The target was a bacterial hydrolase of the HAD superfamily, with this sequence: MLDRPLLVFDFDGVIVDGMNEYWWSASAACAQLTGSQPPSSSEGVPAAFRALRPWIHHGWEMVLMAALLQDRDGLLQRLGVNAFVEAYSDHCSQALQARGWTAPQLQQALEQVRQDAVASHRGDWLARHQPFSGVPERLRSLADDGVDWAVLTTKGRRFTAELLDGFDLHPSLLFGHEDGTKPEVLLRLKSQRPLRGFVEDRRPTLETVLATPGLEAVPCFLADWGYLRPVDRDGLPQGIALLGLSRLASPLAEWP

The starting design was a 63-residue minibinder: MNFDDFSDEFEAYEAFRELMQEYMKERGSDMDEDIIYEFYKDFRKNYPNSIDSLADFLEFFMV

Predicted starting complex, target first:
């Protein structure tokens, strides 16, 4: 009974495109904070919000970006996305101060909106998530390449399992943030079975993995279809290869 | 980890800050210590008994 090699995938920005949910929850939280109405769902995710996503790390930042995008006199409107992201943290601090807001206040509003949606409108919440084109088909075919696959995510395990079930996707293993940091989980997995690779859309995460004693030789793949800043593709260190959707679909032996 | 295991509030904050900084480092994020302290105060209000609830907090804290 030998375990097959394991190919490990991040979830958000690799398997699932959550932009509809990010925008919906952020704009709903913003509407609660301001006593206004959220934007019409028929307008879709603003291009500027999608362009900002690679810089957004925490939920409160999404709420702040939604506020800035809906403020016709706001800093983001005056600067544009490119100039805004050049001093992202300073501009976020200025925007919080200008509104008399705190980051925890925004985070709490987001948590409330999401908890209510998951509890009372679960079907609508699930429907705001969709897999990236071609990814489900490839994941289902990995057994033909002689590997098992797993999900390793900072999202909660239960939410992730529900989304995977909704996509009819069945990893051999699923690890949420409850299971430890990504390097810690990867070290445990490596001690139990061969790791064929780790696919992630956040370059700093891959760099942290490769800098971890015991993980230096794990093949790391930067998912080119995910939430990448333009600079994330520049000067990739040895051990990290850029992986596009067409290459994802090819046999594992052809991966870089 | 339970907040009652700490000798005082400062020791509990330091443990929280270190855990938050570990999670943020993995994601390539940096956060002002004043903001981390504001989150500590909010976390203690909403999860008064255990830092184990940090996992539940992180579910919504991360994007």
């Amino acid at each position: 009974m030998l375990d097959r090699p394991l190919l490990v995938f991040d979830f958000d920005g690799v398997i699932v495109d959550g932009m509809n949910e990010y925008w919906w929850s952020a704009s709903a939280a913003c509407a609660q904070l301001t006593g206004s109405q959220p934007p019409s769902s028929s307008e879709g995710v603003p291009a500027a919000f999608r362009a900002l996503r690679p810089w957004i790390h925490h939920g409160w930042e999404m709420v702040l970006m939604a506020a800035l995008l809906q403020d016709r006199d706001g800093l983001l409107q005056r600067l544009g996305v490119n100039a805004f992201v050049e001093a992202y943290s300073d501009h976020c601090s200025q925007a919080l101060q200008a509104r008399g807001w705190t980051a925890p206040q925004l985070q709490q509003a987001l948590e409330q909106v999401r908890q209510d949606a998951v509890a009372s409108h679960r079907g609508d919440w699930l429907a705001r998530h969709q897999p990236f084109s071609g990814v489900p088909e490839r994941l289902r075919s990995l057994a033909d390449d002689g590997v098992d696959w797993a999900v390793l995510t900072t999202k909660g395990r239960r939410f992730t399992a529900e989304l995977l079930d909704g996509f009819d996707l069945h990893p051999s293993l699923l690890f949420g943030h409850e299971d430890g940091t990504k390097p810690e989980v990867l070290l445990r997995l490596k001690s139990q079975r061969p790791l064929r690779g780790f696919v992630e859309d956040r370059r700093p995460t891959l760099e942290t993995v490769l800098a971890t004693p015991g993980l230096e030789a794990v093949p790391c793949f930067l998912a080119d279809w995910g939430y990448l800043r333009p600079v994330d593709r520049d000067g990739l260190p040895q051990g990290i290869a850029l992986l596009g959707l067409s290459r994802l679909a090819s046999p594992l032996a052809e991966w870089p | 980890m339970n907040f009652d295991d700490f000798s005082d509030e400062f020791e509990a904050y330091e443990a929280f800050r270190e855990l938050m900084q570990e999670y943020m480092k993995e994601r390539g994020s940096d956060m002002d210590e004043d903001i981390i302290y504001e989150f500590y105060k909010d976390f203690r209000k909403n999860y008064p008994n255990s830092i184990d609830s940090l996992a539940d907090f992180l579910e919504f804290f991360m994007v």

The structures here were all modeled, so every effect on binding is a prediction rather than a measurement. The starting design had no position on the target that could be trusted. Each step was made on the best design so far, called the reference, and compared with it. All replacements were in the binder.

## Step 1: D42->Y

D42->Y, in helix 2, outperformed the starting design in silico. The binder now had a credible pose, with Y42 lying against target P104 and Q108. A broad aromatic ring can cover a proline and the aliphatic part of a glutamine much better than a short, charged aspartate, which probably helped seat the helix. This variant became the reference.

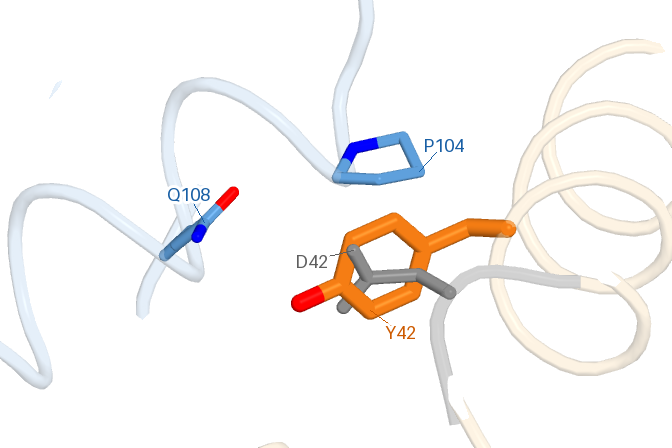
D42->Y beside target P104 and Q108, with the old side chain in gray, the new one in orange and target residues in blue. The close-ups each come from a single predicted structure, whose polar contacts are dashed; the text counts only contacts that most of the models share.

## Step 2: E38->Y and F60->H

With E38->Y in helix 2 and F60->H in helix 3, predicted affinity was far lower. In the reference, E38 rested on target P104, while F60 lay against target E111 and hydrogen-bonded through its backbone to target Q107. The variant had no reliable pose, and the loss could not be assigned to either replacement. Both were dropped.

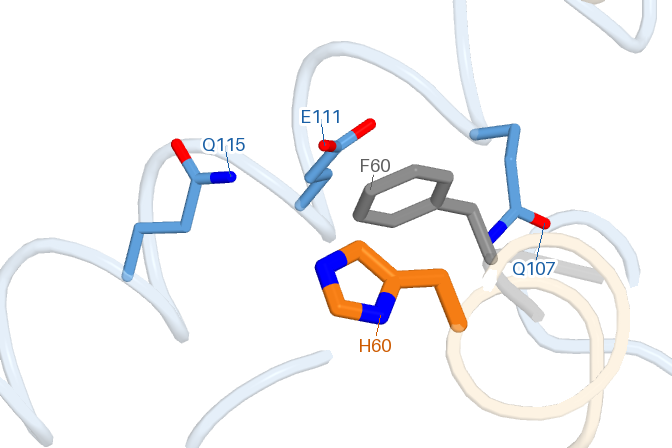
F60->H with target Q107, E111 and Q115.

## Step 3: E59->M and F60->L

The helix 3 pair E59->M and F60->L left predicted affinity about the same. M59 still touched target H177 but lacked the glutamate's hydrogen bond to it. L60 kept both of the phenylalanine's contacts, suggesting that a ring was unnecessary there. Binder M62 also gained a backbone hydrogen bond to target R114. The reference was unchanged.

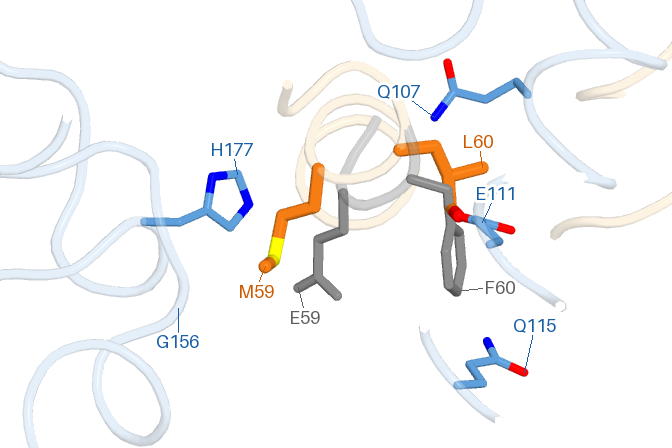
F60->L and E59->M with target Q107, E111, Q115, G156 and H177.

## Step 4: S29->K and F39->L

S29->K, in the loop after helix 1, and F39->L, in helix 2, together underperformed by a wide margin in silico. S29 had sat against target H57 and hydrogen-bonded to target H58. F39 had nestled among target W60, A103, P104 and Q107. No dependable pose remained. Lysine may have been too long for the serine's place, or leucine too small for the largely nonpolar patch. Neither was kept.

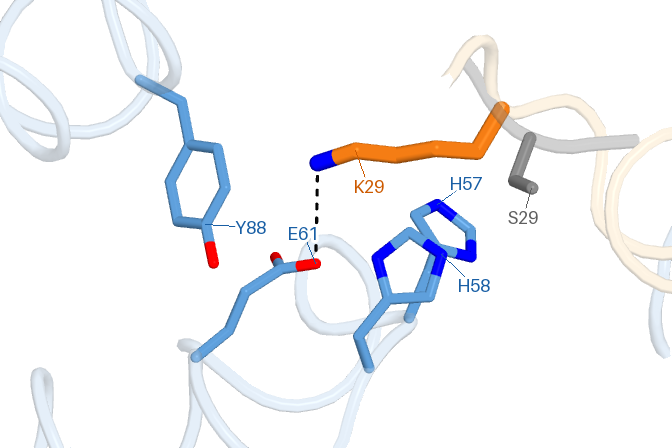
S29->K with target H57, H58, E61 and Y88.

## Step 5: F60->L and M62->F

Predicted affinity was higher when F60->L was combined with M62->F in the binder's C-terminal tail. L60 again preserved the contacts with target Q107 and E111. The methionine had only grazed target H57, G59 and R114, whereas F62 settled against target H58. A rigid ring against a histidine was a plausible source of the gain, although M62->F was not tested alone. Both replacements entered the reference.

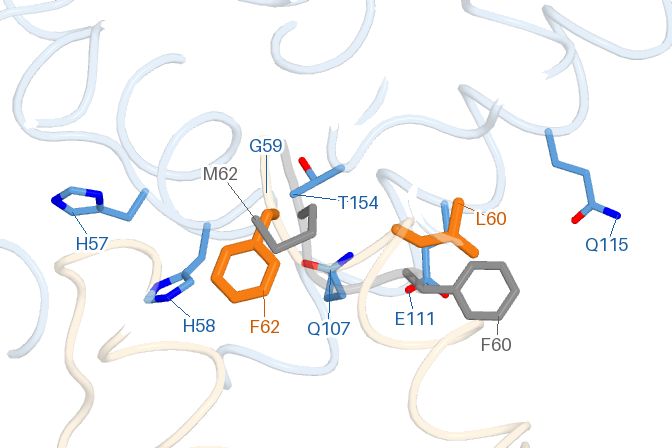
F60->L and M62->F with target H57, H58, G59, Q107, E111, Q115 and T154.

## Step 6: E26->V, I35->V and F61->R

The combination of E26->V, I35->V and F61->R, one in each helix, gave far lower predicted affinity. E26 had made a backbone hydrogen bond to target T205, and I35 had leaned on target W60. F61 had covered target H58, with its backbone bonded to that of target G59. The binder could no longer be placed with confidence. Losing nonpolar cover over the tryptophan and histidine may have contributed, but the three effects were inseparable. All were discarded.

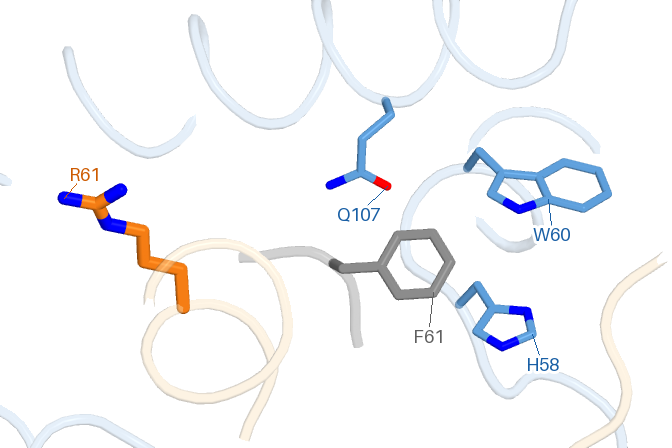
F61->R, overlaid on the reference pose, with target H58, W60 and Q107.

## Step 7: L19->I and R27->E

L19->I and R27->E, both in helix 1, outperformed the reference in silico. Position 19 made no lasting target contact with either side chain. E27 stayed against target T154, as the arginine had, and added a hydrogen bond to it. Binder E26 and E59 also came into contact with target K182 and K155, respectively. An acid may have suited this lysine-bearing surface better than arginine, though an effect of I19 within the binder remained possible. Both were carried forward.

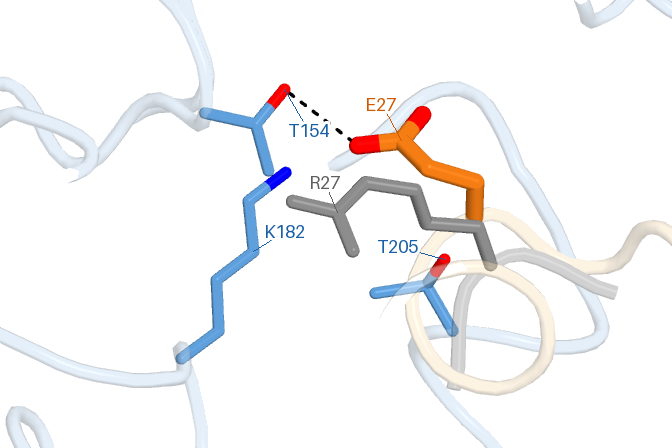
R27->E with target T154, K182 and T205.

## Step 8: F39->Y and Y42->L

Predicted affinity was much lower with F39->Y and Y42->L in helix 2. The original rings had flanked target P104, with F39 also reaching target W60, A103 and Q107, and Y42 reaching target Q108. The variant lacked a convincing pose. The added hydroxyl at 39 may have been hard to bury, or leucine at 42 may have covered too little surface. The reference stood.

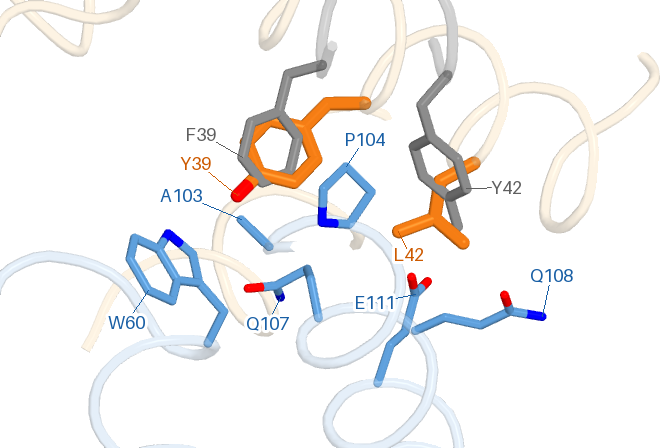
F39->Y and Y42->L with target W60, A103, P104, Q107, Q108 and E111.

## Step 9: E26->A

On its own, E26->A in helix 1 made little difference to predicted affinity. A26 still touched target T181 but lost the glutamate's contacts with target K182 and T205. Neighboring E27 took up both partners, forming a salt bridge with the lysine and a backbone hydrogen bond to the threonine, while binder E59 slipped off target K155. That exchange may explain why the side chain at 26 was dispensable. The replacement was not adopted.

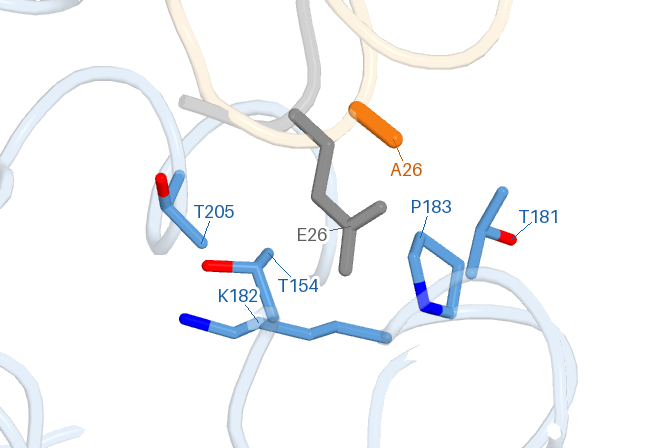
E26->A with target T154, T181, K182, P183 and T205.

## Step 10: E38->R and F61->D

E38->R in helix 2, paired with F61->D in helix 3, underperformed badly in silico. E38 had touched target P104, and F61 had contacted target H58 and G59; afterward there was no trustworthy pose. As in step 6, a charge had replaced the ring at 61, hinting that this site favored a hydrophobic side chain. Position 38 had also changed in the unsuccessful step 2, however, so either could have been responsible. Both were set aside.

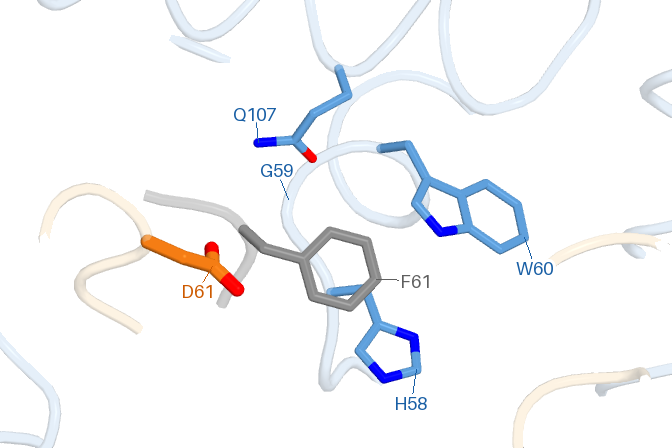
F61->D, overlaid on the reference pose, with target H58, G59, W60 and Q107.

## Step 11: L60->K and V63->A

The design carrying L60->K in helix 3 and V63->A at the C-terminus performed about as well as the reference in silico. K60 retained the contacts with target Q107 and E111, without forming a salt bridge. A63 kept a backbone hydrogen bond with target H57 and still touched target M62, but gave up the valine's packing against target Y22, R53, I56, H57 and H58. The contacts did not explain why this cost so little. Neither replacement was retained.

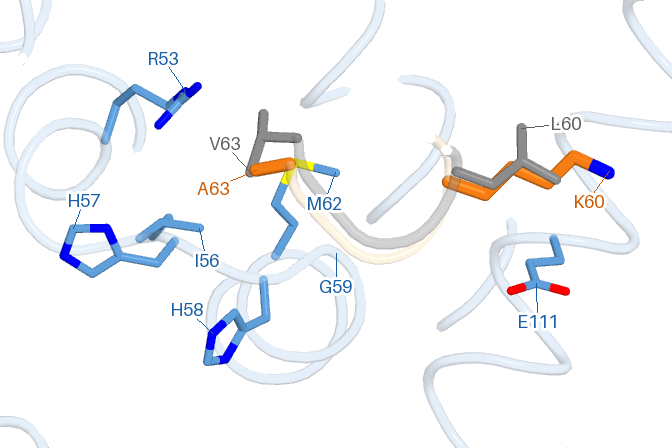
V63->A and L60->K with target R53, I56, H57, H58, G59, M62 and E111.

## Step 12: E22->K, E26->S and A55->Y

E22->K and E26->S in helix 1, together with A55->Y in helix 3, yielded higher predicted affinity. Where E22 had merely brushed target T181, K22 lay against it and formed a salt bridge with target E184, turning a likely repulsion into an attraction. S26 no longer packed against target K182 but kept the hydrogen bonds to that residue's backbone and to target T205.

Y55 rested on target H177, which alanine had scarcely reached, and bonded to it through its own backbone. Binder Y23 also gained a hydrogen bond to the backbone of H177 and packing against target H177 and G180. Charge pairing and aromatic cover could both have helped, and all three replacements joined the reference.

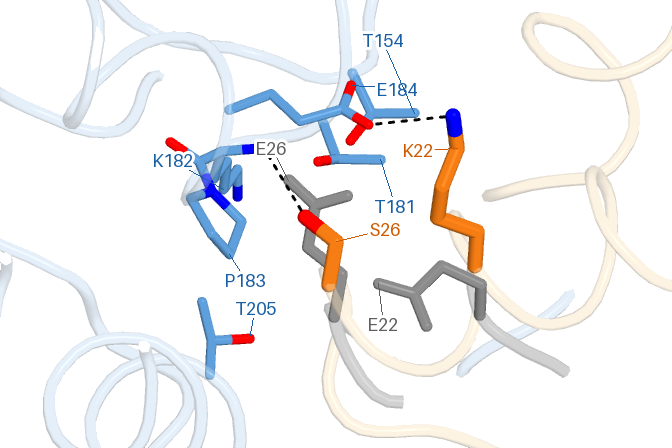
E26->S and E22->K with target T154, T181, K182, P183, E184 and T205.

## Step 13: V63->I

Predicted affinity was essentially unchanged by V63->I. The terminal isoleucine met the same target residues as valine: Y22, R53, I56, H57, H58 and M62. The pocket apparently had room for another carbon but offered little in return. Valine stayed.

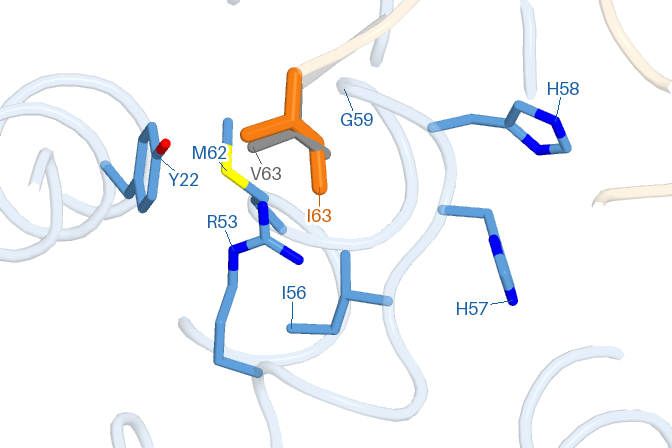
V63->I with target Y22, R53, I56, H57, H58, G59 and M62.

## Step 14: L60->A

L60->A in helix 3 roughly matched the reference in silico. Alanine lost the leucine's contact with target Q115 but still touched target E111 and kept the backbone hydrogen bond to target Q107. Elsewhere, binder S29 gained packing on target H58, while binder Y23 lost it on target H177 and binder E59 on target G156 and F159. Position 60 seemed to contribute mainly through its backbone. Leucine was kept.

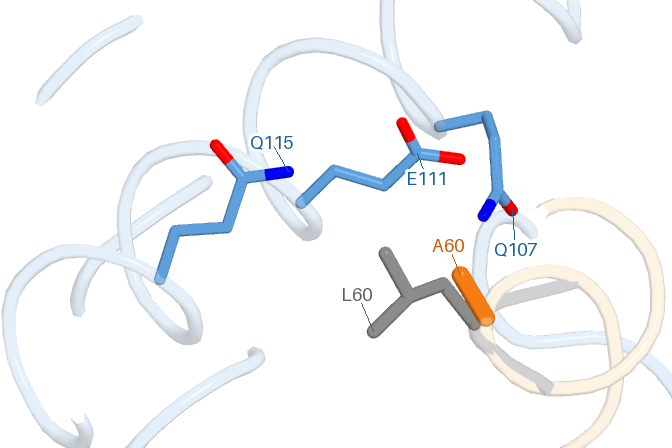
L60->A with target Q107, E111 and Q115.

## Step 15: K25->N and Y42->S

K25->N in helix 1 and Y42->S in helix 2 led to sharply lower predicted affinity. N25 traded packing against target T208 for a backbone hydrogen bond to it. Y42 had spanned target P104, Q108 and E111, hydrogen-bonding to the last, whereas S42 reached only P104. Binder S26, E27 and G28 also lost hydrogen bonds to target K182, T154 and H57, respectively, despite some new packing at target P183 and Q107. Given step 1, losing the tyrosine was the likelier cause, though it was not isolated. The variant was rejected.

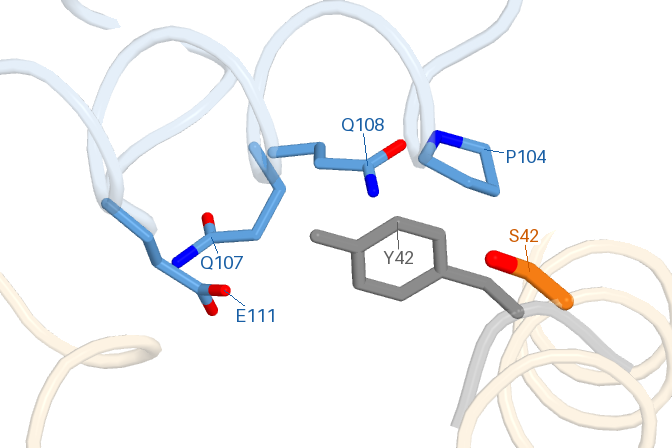
Y42->S with target P104, Q107, Q108 and E111.

## The final design

The best design was the one from step 12: MNFDDFSDEFEAYEAFREIMQKYMKSEGSDMDEDIIYEFYKYFRKNYPNSIDSLYDFLELFFV

It carried L19->I, E22->K, E26->S, R27->E, D42->Y, A55->Y, F60->L and M62->F. It far outperformed the starting design in silico, and its interface was modeled with confidence.

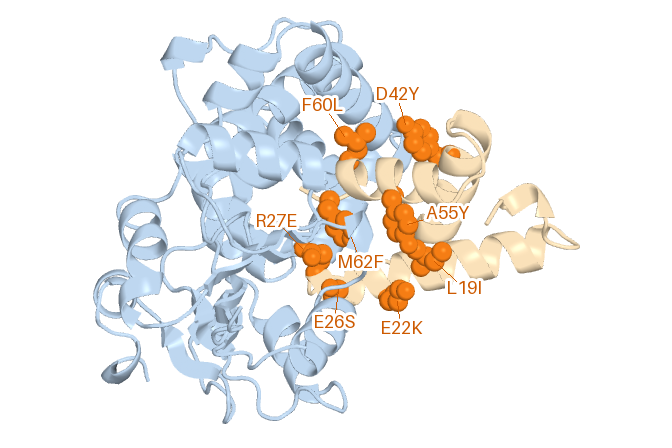
The whole final complex, with the target in pale blue, the binder in pale orange and the side chains that differ from the start as orange spheres.

## What the predictions favored

The predictions favored aromatic side chains around target P104. Tyrosine at binder position 42, reaching on to target Q108 and E111, had the only gain traced to a single replacement, while binder F39 covered the patch beside target W60. Binder F61 and F62 lay against target H58, next to the small, hydrogen-bonding binder S29, and binder Y23 and Y55 met target H177.

Along helix 1, the favored designs matched the target's charges, with lysine at 22 facing target E184 and glutamate at 27 beside target T154 and K182. Other positions were more forgiving: 26 accepted glutamate, alanine or serine, 60 accepted phenylalanine, leucine, lysine or alanine, and 63 accepted valine, isoleucine or alanine.

The changes to avoid were shrinking Y42, altering F39 and putting a charge at 61, with caution also due at 29 and 38. Each accompanied a large predicted loss, though always alongside other replacements.